# Design review: a minibinder for the Alkalicoccobacillus DUF2268 protein

The target is a DUF2268 domain-containing protein from Alkalicoccobacillus.

Target sequence: MERCQEVTFGLSVVRTDKWLNWYLQDHSNFRQSKDSIQVQKRFFVEPLVKWFDEDFKDSLHSFLLEQGLFAPKESRLAELKKLAEQSIWQDVQECFVRIKARWNGPDVPIYILPVDPDIAEPTKKAGLSFPFAVILFIGTHLTKAEIEALFIHEYHHTVRLSHTNRTEDNITFLESMYMEGLAECAVLEMVGSSQLAHWTSLYKDTWKPKWVEKWIVPNLDLIGRSKHRKYLYGQHRLTIPPMLGYYFGYQLARTSCMLRPDRDIADWLAFTGDECEKWLKEVIKSMTAVE

Starting binder sequence: MITEEELKKYKASLNRFLAGEGSSADLWISASSFAAFLRDMAEDLEDMDDDDDDDEFDDYWREMKRRYRRYRRYLRQYRRR

The two are predicted to dock like this:
Amino acid sequence: MERCQEVTFGLSVVRTDKWLNWYLQDHSNFRQSKDSIQVQKRFFVEPLVKWFDEDFKDSLHSFLLEQGLFAPKESRLAELKKLAEQSIWQDVQECFVRIKARWNGPDVPIYILPVDPDIAEPTKKAGLSFPFAVILFIGTHLTKAEIEALFIHEYHHTVRLSHTNRTEDNITFLESMYMEGLAECAVLEMVGSSQLAHWTSLYKDTWKPKWVEKWIVPNLDLIGRSKHRKYLYGQHRLTIPPMLGYYFGYQLARTSCMLRPDRDIADWLAFTGDECEKWLKEVIKSMTAVE
Amino acid sequence: MITEEELKKYKASLNRFLAGEGSSADLWISASSFAAFLRDMAEDLEDMDDDDDDDEFDDYWREMKRRYRRYRRYLRQYRRR
Repeated sequence: MERCQEVTFGLSVVRTDKWLNWYLQDHSNFRQSKDSIQVQKRFFVEPLVKWFDEDFKDSLHSFLLEQGLFAPKESRLAELKKLAEQSIWQDVQECFVRIKARWNGPDVPIYILPVDPDIAEPTKKAGLSFPFAVILFIGTHLTKAEIEALFIHEYHHTVRLSHTNRTEDNITFLESMYMEGLAECAVLEMVGSSQLAHWTSLYKDTWKPKWVEKWIVPNLDLIGRSKHRKYLYGQHRLTIPPMLGYYFGYQLARTSCMLRPDRDIADWLAFTGDECEKWLKEVIKSMTAVE
Repeated sequence: MITEEELKKYKASLNRFLAGEGSSADLWISASSFAAFLRDMAEDLEDMDDDDDDDEFDDYWREMKRRYRRYRRYLRQYRRR
């Protein structure tokens, strides 16, 4: 029952706007910026090292770049300056307060980092969810609604982790699909259908019920997220349709919400493995049995 | 709710993950990004024959392979630093 000591992280959105301003100021003070990657490490990576061992600072830097952290080069400075002038930190803070209250969610630090549009295609945004933090990678091209949708999706994962004992090694494929589908159901409820991920409608007019029999049903009990990836994202080699598990997971989550209008979002956040597996398999049977 | 003990375990697992010493077996990291997609699909995309057009999704996979190649070139620029 003891609450995690969230006071070690602060209450809310971290002032990463200050980190960005320090980065920009450092570049304006150099006649010739010599090593933008070291300046980026100093202002954007070192403050995050407290979640890791100091010995892993370079690995963390590489990881963040891989996830979409802005390229540390001169051609990005104008875009970064434009981002620093926007209200995105306050916008996310206001969203967090509202969503946390609605979901009775944990206080976690929320880090907003500038995104690199080249690495983050096609959406030019990214998010990371941990049980103890959320990191959003955001650029000037995003609207307030798009930023809220990204946060809501990622915070949903963080909240669900605080209510379940699932890890990447004990989660079933069924649960993986449902987790992603529920996060987008939360986006639908809180922001609206215009902000749903593209994969939620990918097969609206082209869905083949045989895909459920071939790829979904035989694999529902598969344990381990690494084994789920080909069924979630598709796979060229095995001819598994693109984003199959994401699409079906959303349809399953939407159907679940419609079948149980007596349940609110908090009920679904706490929905656990055994209950999830049994009930959802019955729902899947009902979805495939009716033509 | 995450406890201090659970947080300490996650921190240790994150450090091993960042060191490349294994999978994310003891932790949950959710990533909503094209980079997460590419990381998960890298082997399939690398093994893909560029001239294969027998599958109804071949245009999709060729585009993903093109994006993967761009992504890999981008990261190589920064891994040497």

All structures and binding changes here are computed predictions that await testing by experiment.

## Step 1: Ile29Glu

Binder loop residue Ile29 rests against target Phe130. With glutamate there, the variant scores far below the starting design, which remains the working design. No reliable complex is predicted. In this setting, probably nothing compensates for trading a hydrophobic contact for a charge.

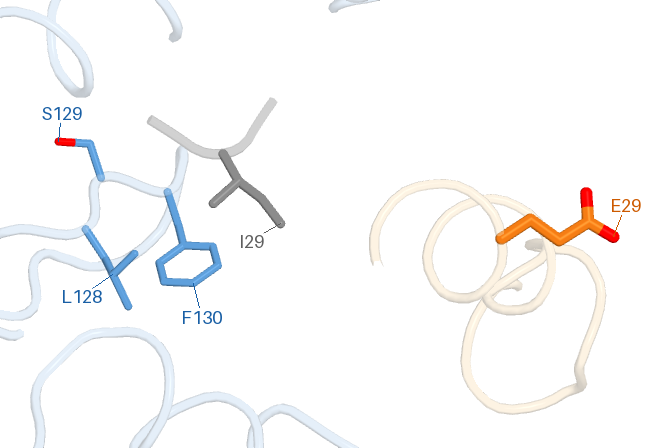
Ile29Glu overlaid on the earlier pose, with the old side chain gray, the new one orange and target Leu128, Ser129 and Phe130 blue. Here and below, any dashes link polar atoms that lie close in one sampled model; a bond that most other predictions lack is treated as absent in the text.

## Step 2: Ala35Leu

Ala35, in binder helix 2, touches target Gln67. Predicted affinity is essentially unchanged, and alanine stays. Leucine reaches target Ile119, but losses elsewhere, including binder Leu14 against target Phe130, may cancel any benefit.

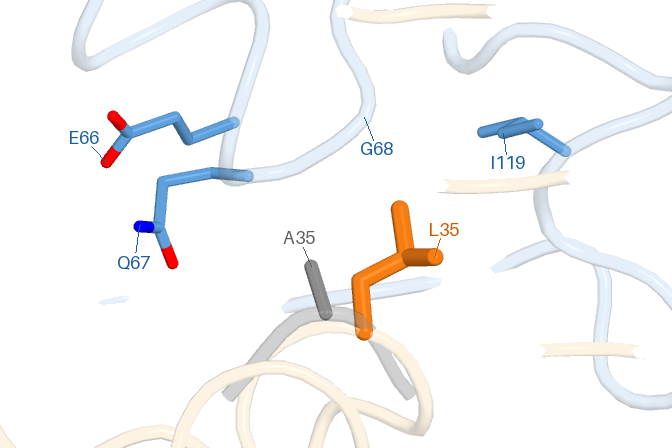
Ala35Leu with target Glu66, Gln67 and Ile119.

## Step 3: Asp40Phe

Asp40, also in helix 2, lies against target Arg229 and Tyr233 and forms a salt bridge with the arginine. The variant is predicted to bind more tightly and becomes the working design. Phenylalanine contacts both residues and adds target Lys230. Covering the tyrosine and the aliphatic stems of these basic side chains seems worth more than the charge pair.

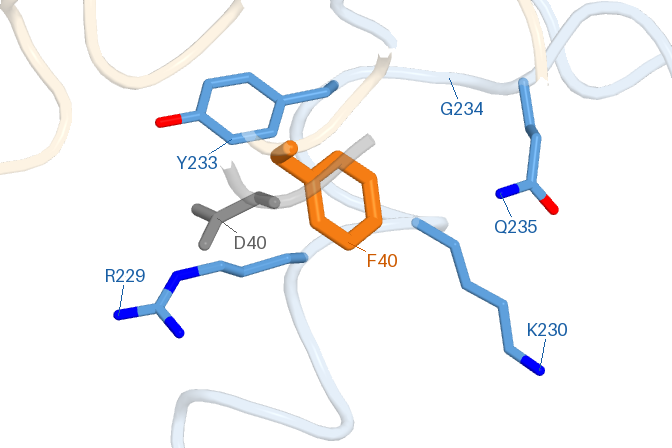
Asp40Phe with target Arg229, Lys230 and Tyr233.

## Step 4: Leu7Trp and Leu75Gly

Leu7 in binder helix 1 touches target Trp51, while Leu75 in helix 3 touches target Glu66. Predicted affinity decreases sharply, so both leucines stay. Tryptophan meets target Trp51 and Phe132, whereas glycine only grazes Glu66. The larger ring may shift helix 1, or glycine may destabilize helix 3; their effects cannot be separated.

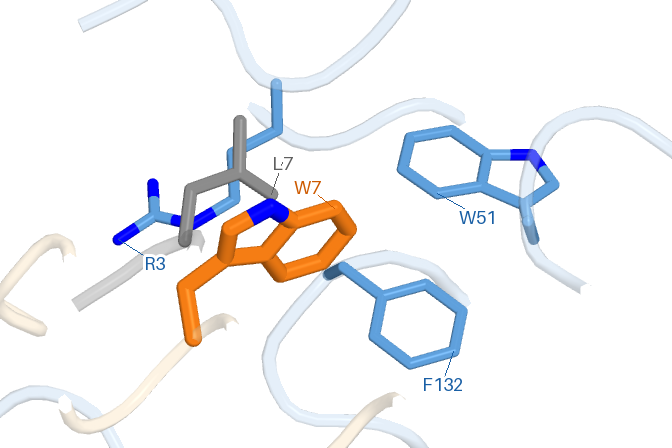
Leu7Trp with target Trp51 and Phe132, the old binder overlaid on the new pose.

## Step 5: Arg81Gly

Arg81, the binder's C-terminal residue, has no consistent target contact in the working design. The variant scores about the same and is not kept. Glycine finds no partner either, suggesting that this position contributes little.

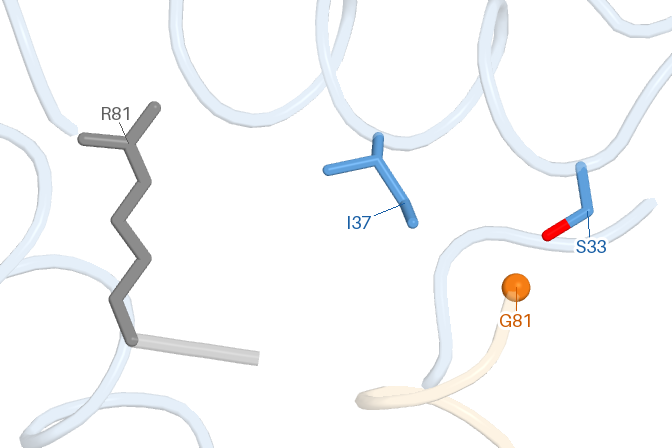
Arg81Gly with target Ser33 and Ile37, the old binder overlaid on the new pose.

## Step 6: Ile29Glu and Ser32His

In the binder's loop, Ile29 now touches target Phe63 and Leu128, and its backbone hydrogen-bonds to target Glu168. Binder Ser32 hydrogen-bonds to target Glu154. The pair outperforms the working design in silico, and both mutations are carried forward.

Glu29 hydrogen-bonds to target Gln67, while His32 settles against target Lys125, Leu150, His153 and Trp199. The glutamate that is so costly in step 1 may be accommodated by a rearranged loop. Neither mutation can take sole credit, and binder Phe40 is also new since that step.

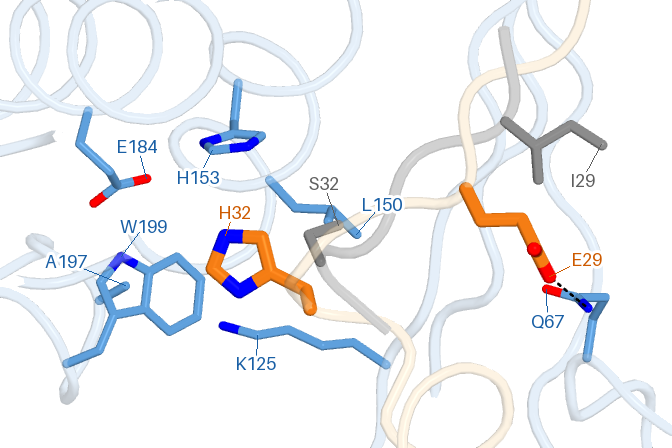
Ser32His and Ile29Glu with target Gln67, Lys125, Leu150, His153 and Trp199.

## Step 7: Leu18Asp

Leu18, in binder helix 1, nestles among target Phe52, Phe56, Ser59, Leu60 and Phe63. The variant is predicted to bind far more weakly and is dropped. Aspartate holds no lasting contact, and binder Asn15 loses its grip on target Phe52 and Asp53. This largely hydrophobic pocket probably cannot repay the cost of stripping water from a carboxylate.

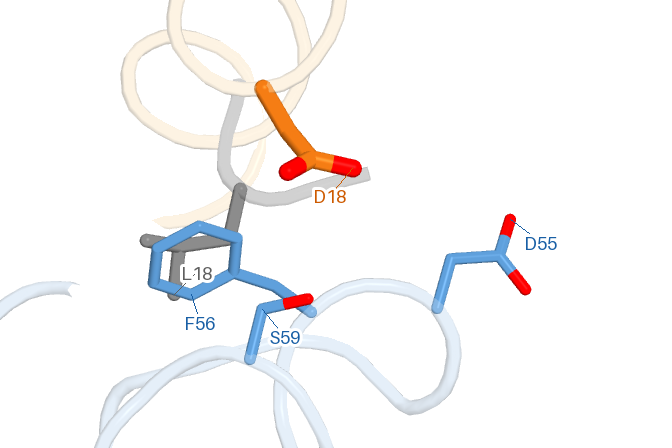
Leu18Asp with target Asp55, Phe56 and Ser59, the old binder overlaid on the new pose.

## Step 8: Ser33Ile

Binder loop residue Ser33 only brushes target Gln67, Lys125 and Ala126. Isoleucine scores far below the working design, so serine stays. The variant has no dependable modelled placement; a bulky, branched side chain may not suit the loop's shape.

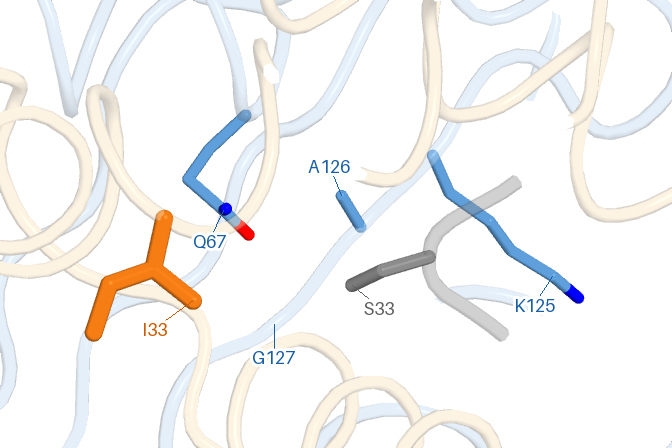
Ser33Ile overlaid on the earlier pose, with target Gln67, Lys125 and Ala126.

## Step 9: Met48His and Tyr71Arg

Met48, in the loop after binder helix 2, touches target His236, and Tyr71 in helix 3 touches target Ile119. The pair is predicted to bind worse and is set aside. Histidine contacts target His236 and Arg237. Arginine still meets target Ile119 and hydrogen-bonds to its backbone and that of Glu66. These added contacts do not explain the decline, though a lost hydrogen bond between binder Ser23 and target Asp169 may contribute.

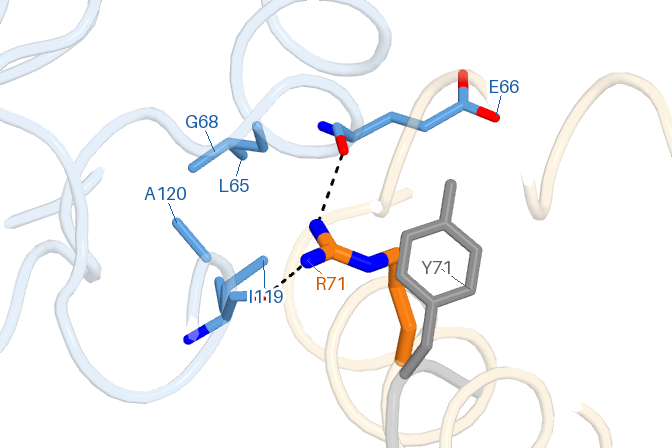
Tyr71Arg with target Leu65, Glu66 and Ile119.

## Step 10: Trp28Val

Binder loop residue Trp28 pairs its backbone with that of target Ser129. It also hydrogen-bonds to target His157 and Glu180 and presses against His157, Ile171, Met179 and Arg225. Predicted affinity increases with valine, which joins the working design.

Valine keeps the backbone pairing and touches target His157 and Met179, while binder Ser30 gains a contact with target Ala126. Its preference for an extended backbone may help the loop lie along the target strand, despite the lost side-chain bonds.

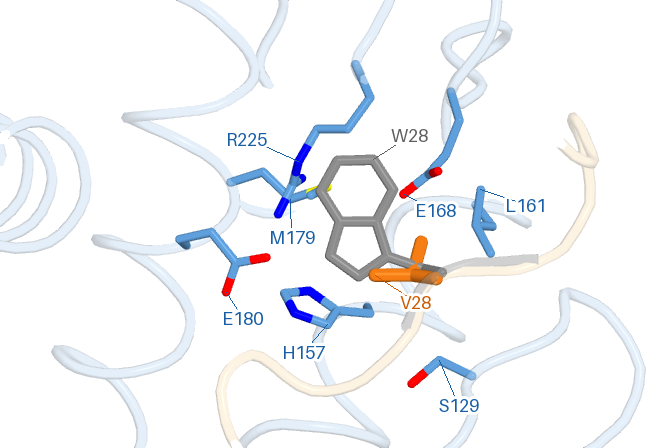
Trp28Val with target Ser129, His157, Met179 and Glu180.

## Step 11: Arg39Ile

Arg39, in binder helix 2, makes only glancing contact with target Phe63, Glu66 and Gln67. The variant underperforms heavily in silico, and arginine stays. Isoleucine rests on target Glu66, but binder Glu29 loses its bond to target Gln67, and binder His32 leaves target Trp199. Arginine's charge may help position the loop by offsetting nearby glutamates.

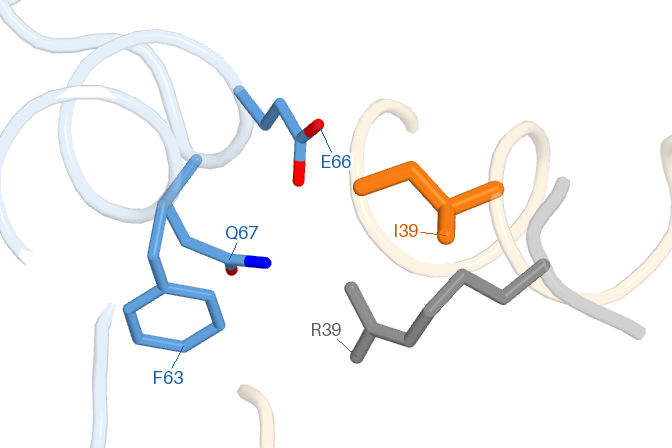
Arg39Ile with target Phe63, Glu66 and Gln67.

## Step 12: Ala25Lys

Binder loop residue Ala25 skims target Thr167, Glu168 and Asp169. Lysine is predicted to bind much worse and is discarded. No convincing complex emerges. Although the target is acidic here, there may be too little room for a long side chain.

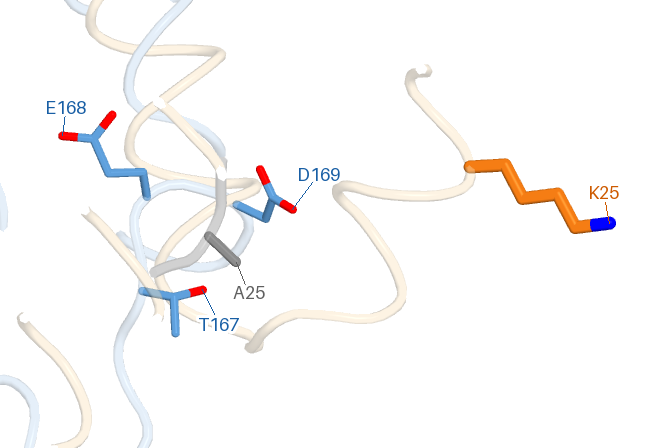
Ala25Lys overlaid on the earlier pose, with target Thr167, Glu168 and Asp169.

## Step 13: Asp26Tyr

Asp26, next along the binder's loop, lies against target Pro131. Tyrosine scores above the working design and is adopted. It keeps that contact and reaches target Thr167. An aromatic face probably suits the proline ring better than a carboxylate does.

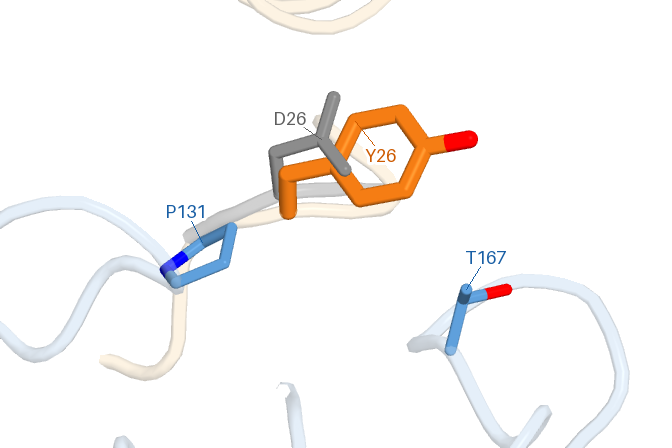
Asp26Tyr with target Pro131 and Thr167.

## Step 14: Val28Ile

Binder Val28 now touches target His157 and Leu161 and still pairs with the Ser129 backbone. Isoleucine performs comparably in silico, so valine stays. It retains those interactions and adds target Glu168 and Met179. As with tryptophan, extra contact brings no advantage, suggesting that backbone geometry matters more here.

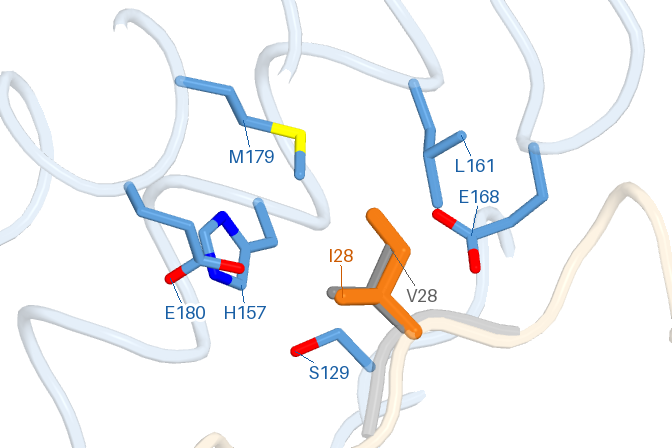
Val28Ile with target Ser129, His157, Leu161 and Met179.

## Step 15: Ala25Lys and Ala31Pro

Binder Ala25 now sits against target Thr167 and Asp169 and shares a backbone hydrogen bond with Glu168. Ala31, in the same binder loop, touches target Trp199 and Tyr246. Predicted affinity decreases steeply, and neither mutation is kept. The complex cannot be modelled reliably. Lysine may suffice to cause this, as in step 12, so the effect of proline is unknown.

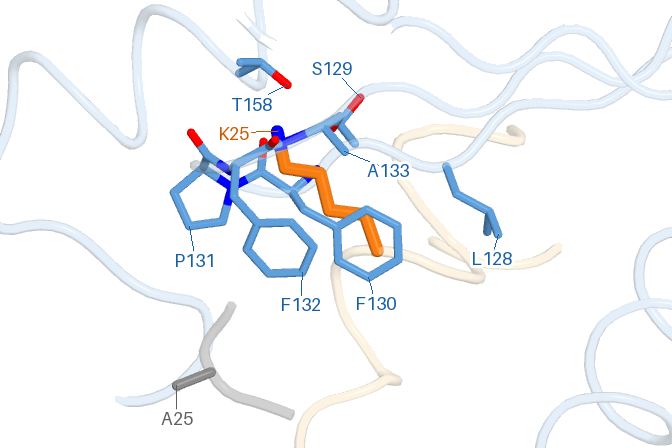
Ala25Lys overlaid on the earlier pose, with target Phe130, Pro131 and Phe132.

## The resulting design

The best design comes from step 13 and carries Asp26Tyr, Trp28Val, Ile29Glu, Ser32His and Asp40Phe. It is predicted to bind far better than the starting design, with a confidently modelled interface.

Final binder sequence: MITEEELKKYKASLNRFLAGEGSSAYLVESAHSFAAFLRFMAEDLEDMDDDDDDDEFDDYWREMKRRYRRYRRYLRQYRRR

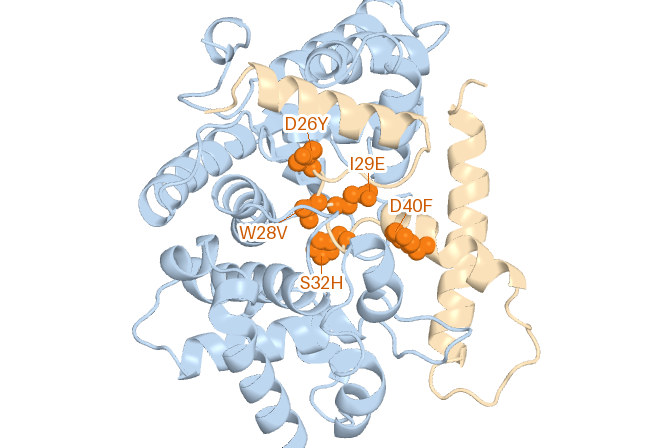
The whole final complex, with the target pale blue, the binder pale orange and side chains that differ from the start as orange spheres.

## What this target wants from a binder

The predictions favor a binder loop that pairs its backbone with target Gly127, Ser129 and Glu168. Along that loop, they favor alanine at 25, tyrosine at 26 against target Pro131, valine or isoleucine at 28, and a small polar serine at 33. Binder Glu29 and His32, facing target Gln67 and Trp199 respectively, are supported only as a pair, with Phe40 present.

In the binder's helices, the predictions favor hydrophobic Leu18 in the target's phenylalanine-rich pocket, aromatic Phe40 against target Arg229, and positively charged Arg39. Binder Phe57 and Trp61 near target Pro242, and binder Tyr74 near target Ile119, also provide aromatic contacts, though no mutation tests them.

The predictions argue against a carboxylate at binder position 18, lysine at 25, isoleucine at 33 or 39, and the combinations Leu7Trp with Leu75Gly and Met48His with Tyr71Arg. Light contact does not make a position safe to change: replacing binder Ala25, Ser33 or Arg39 sharply lowers predicted affinity even when the residue scarcely meets the target.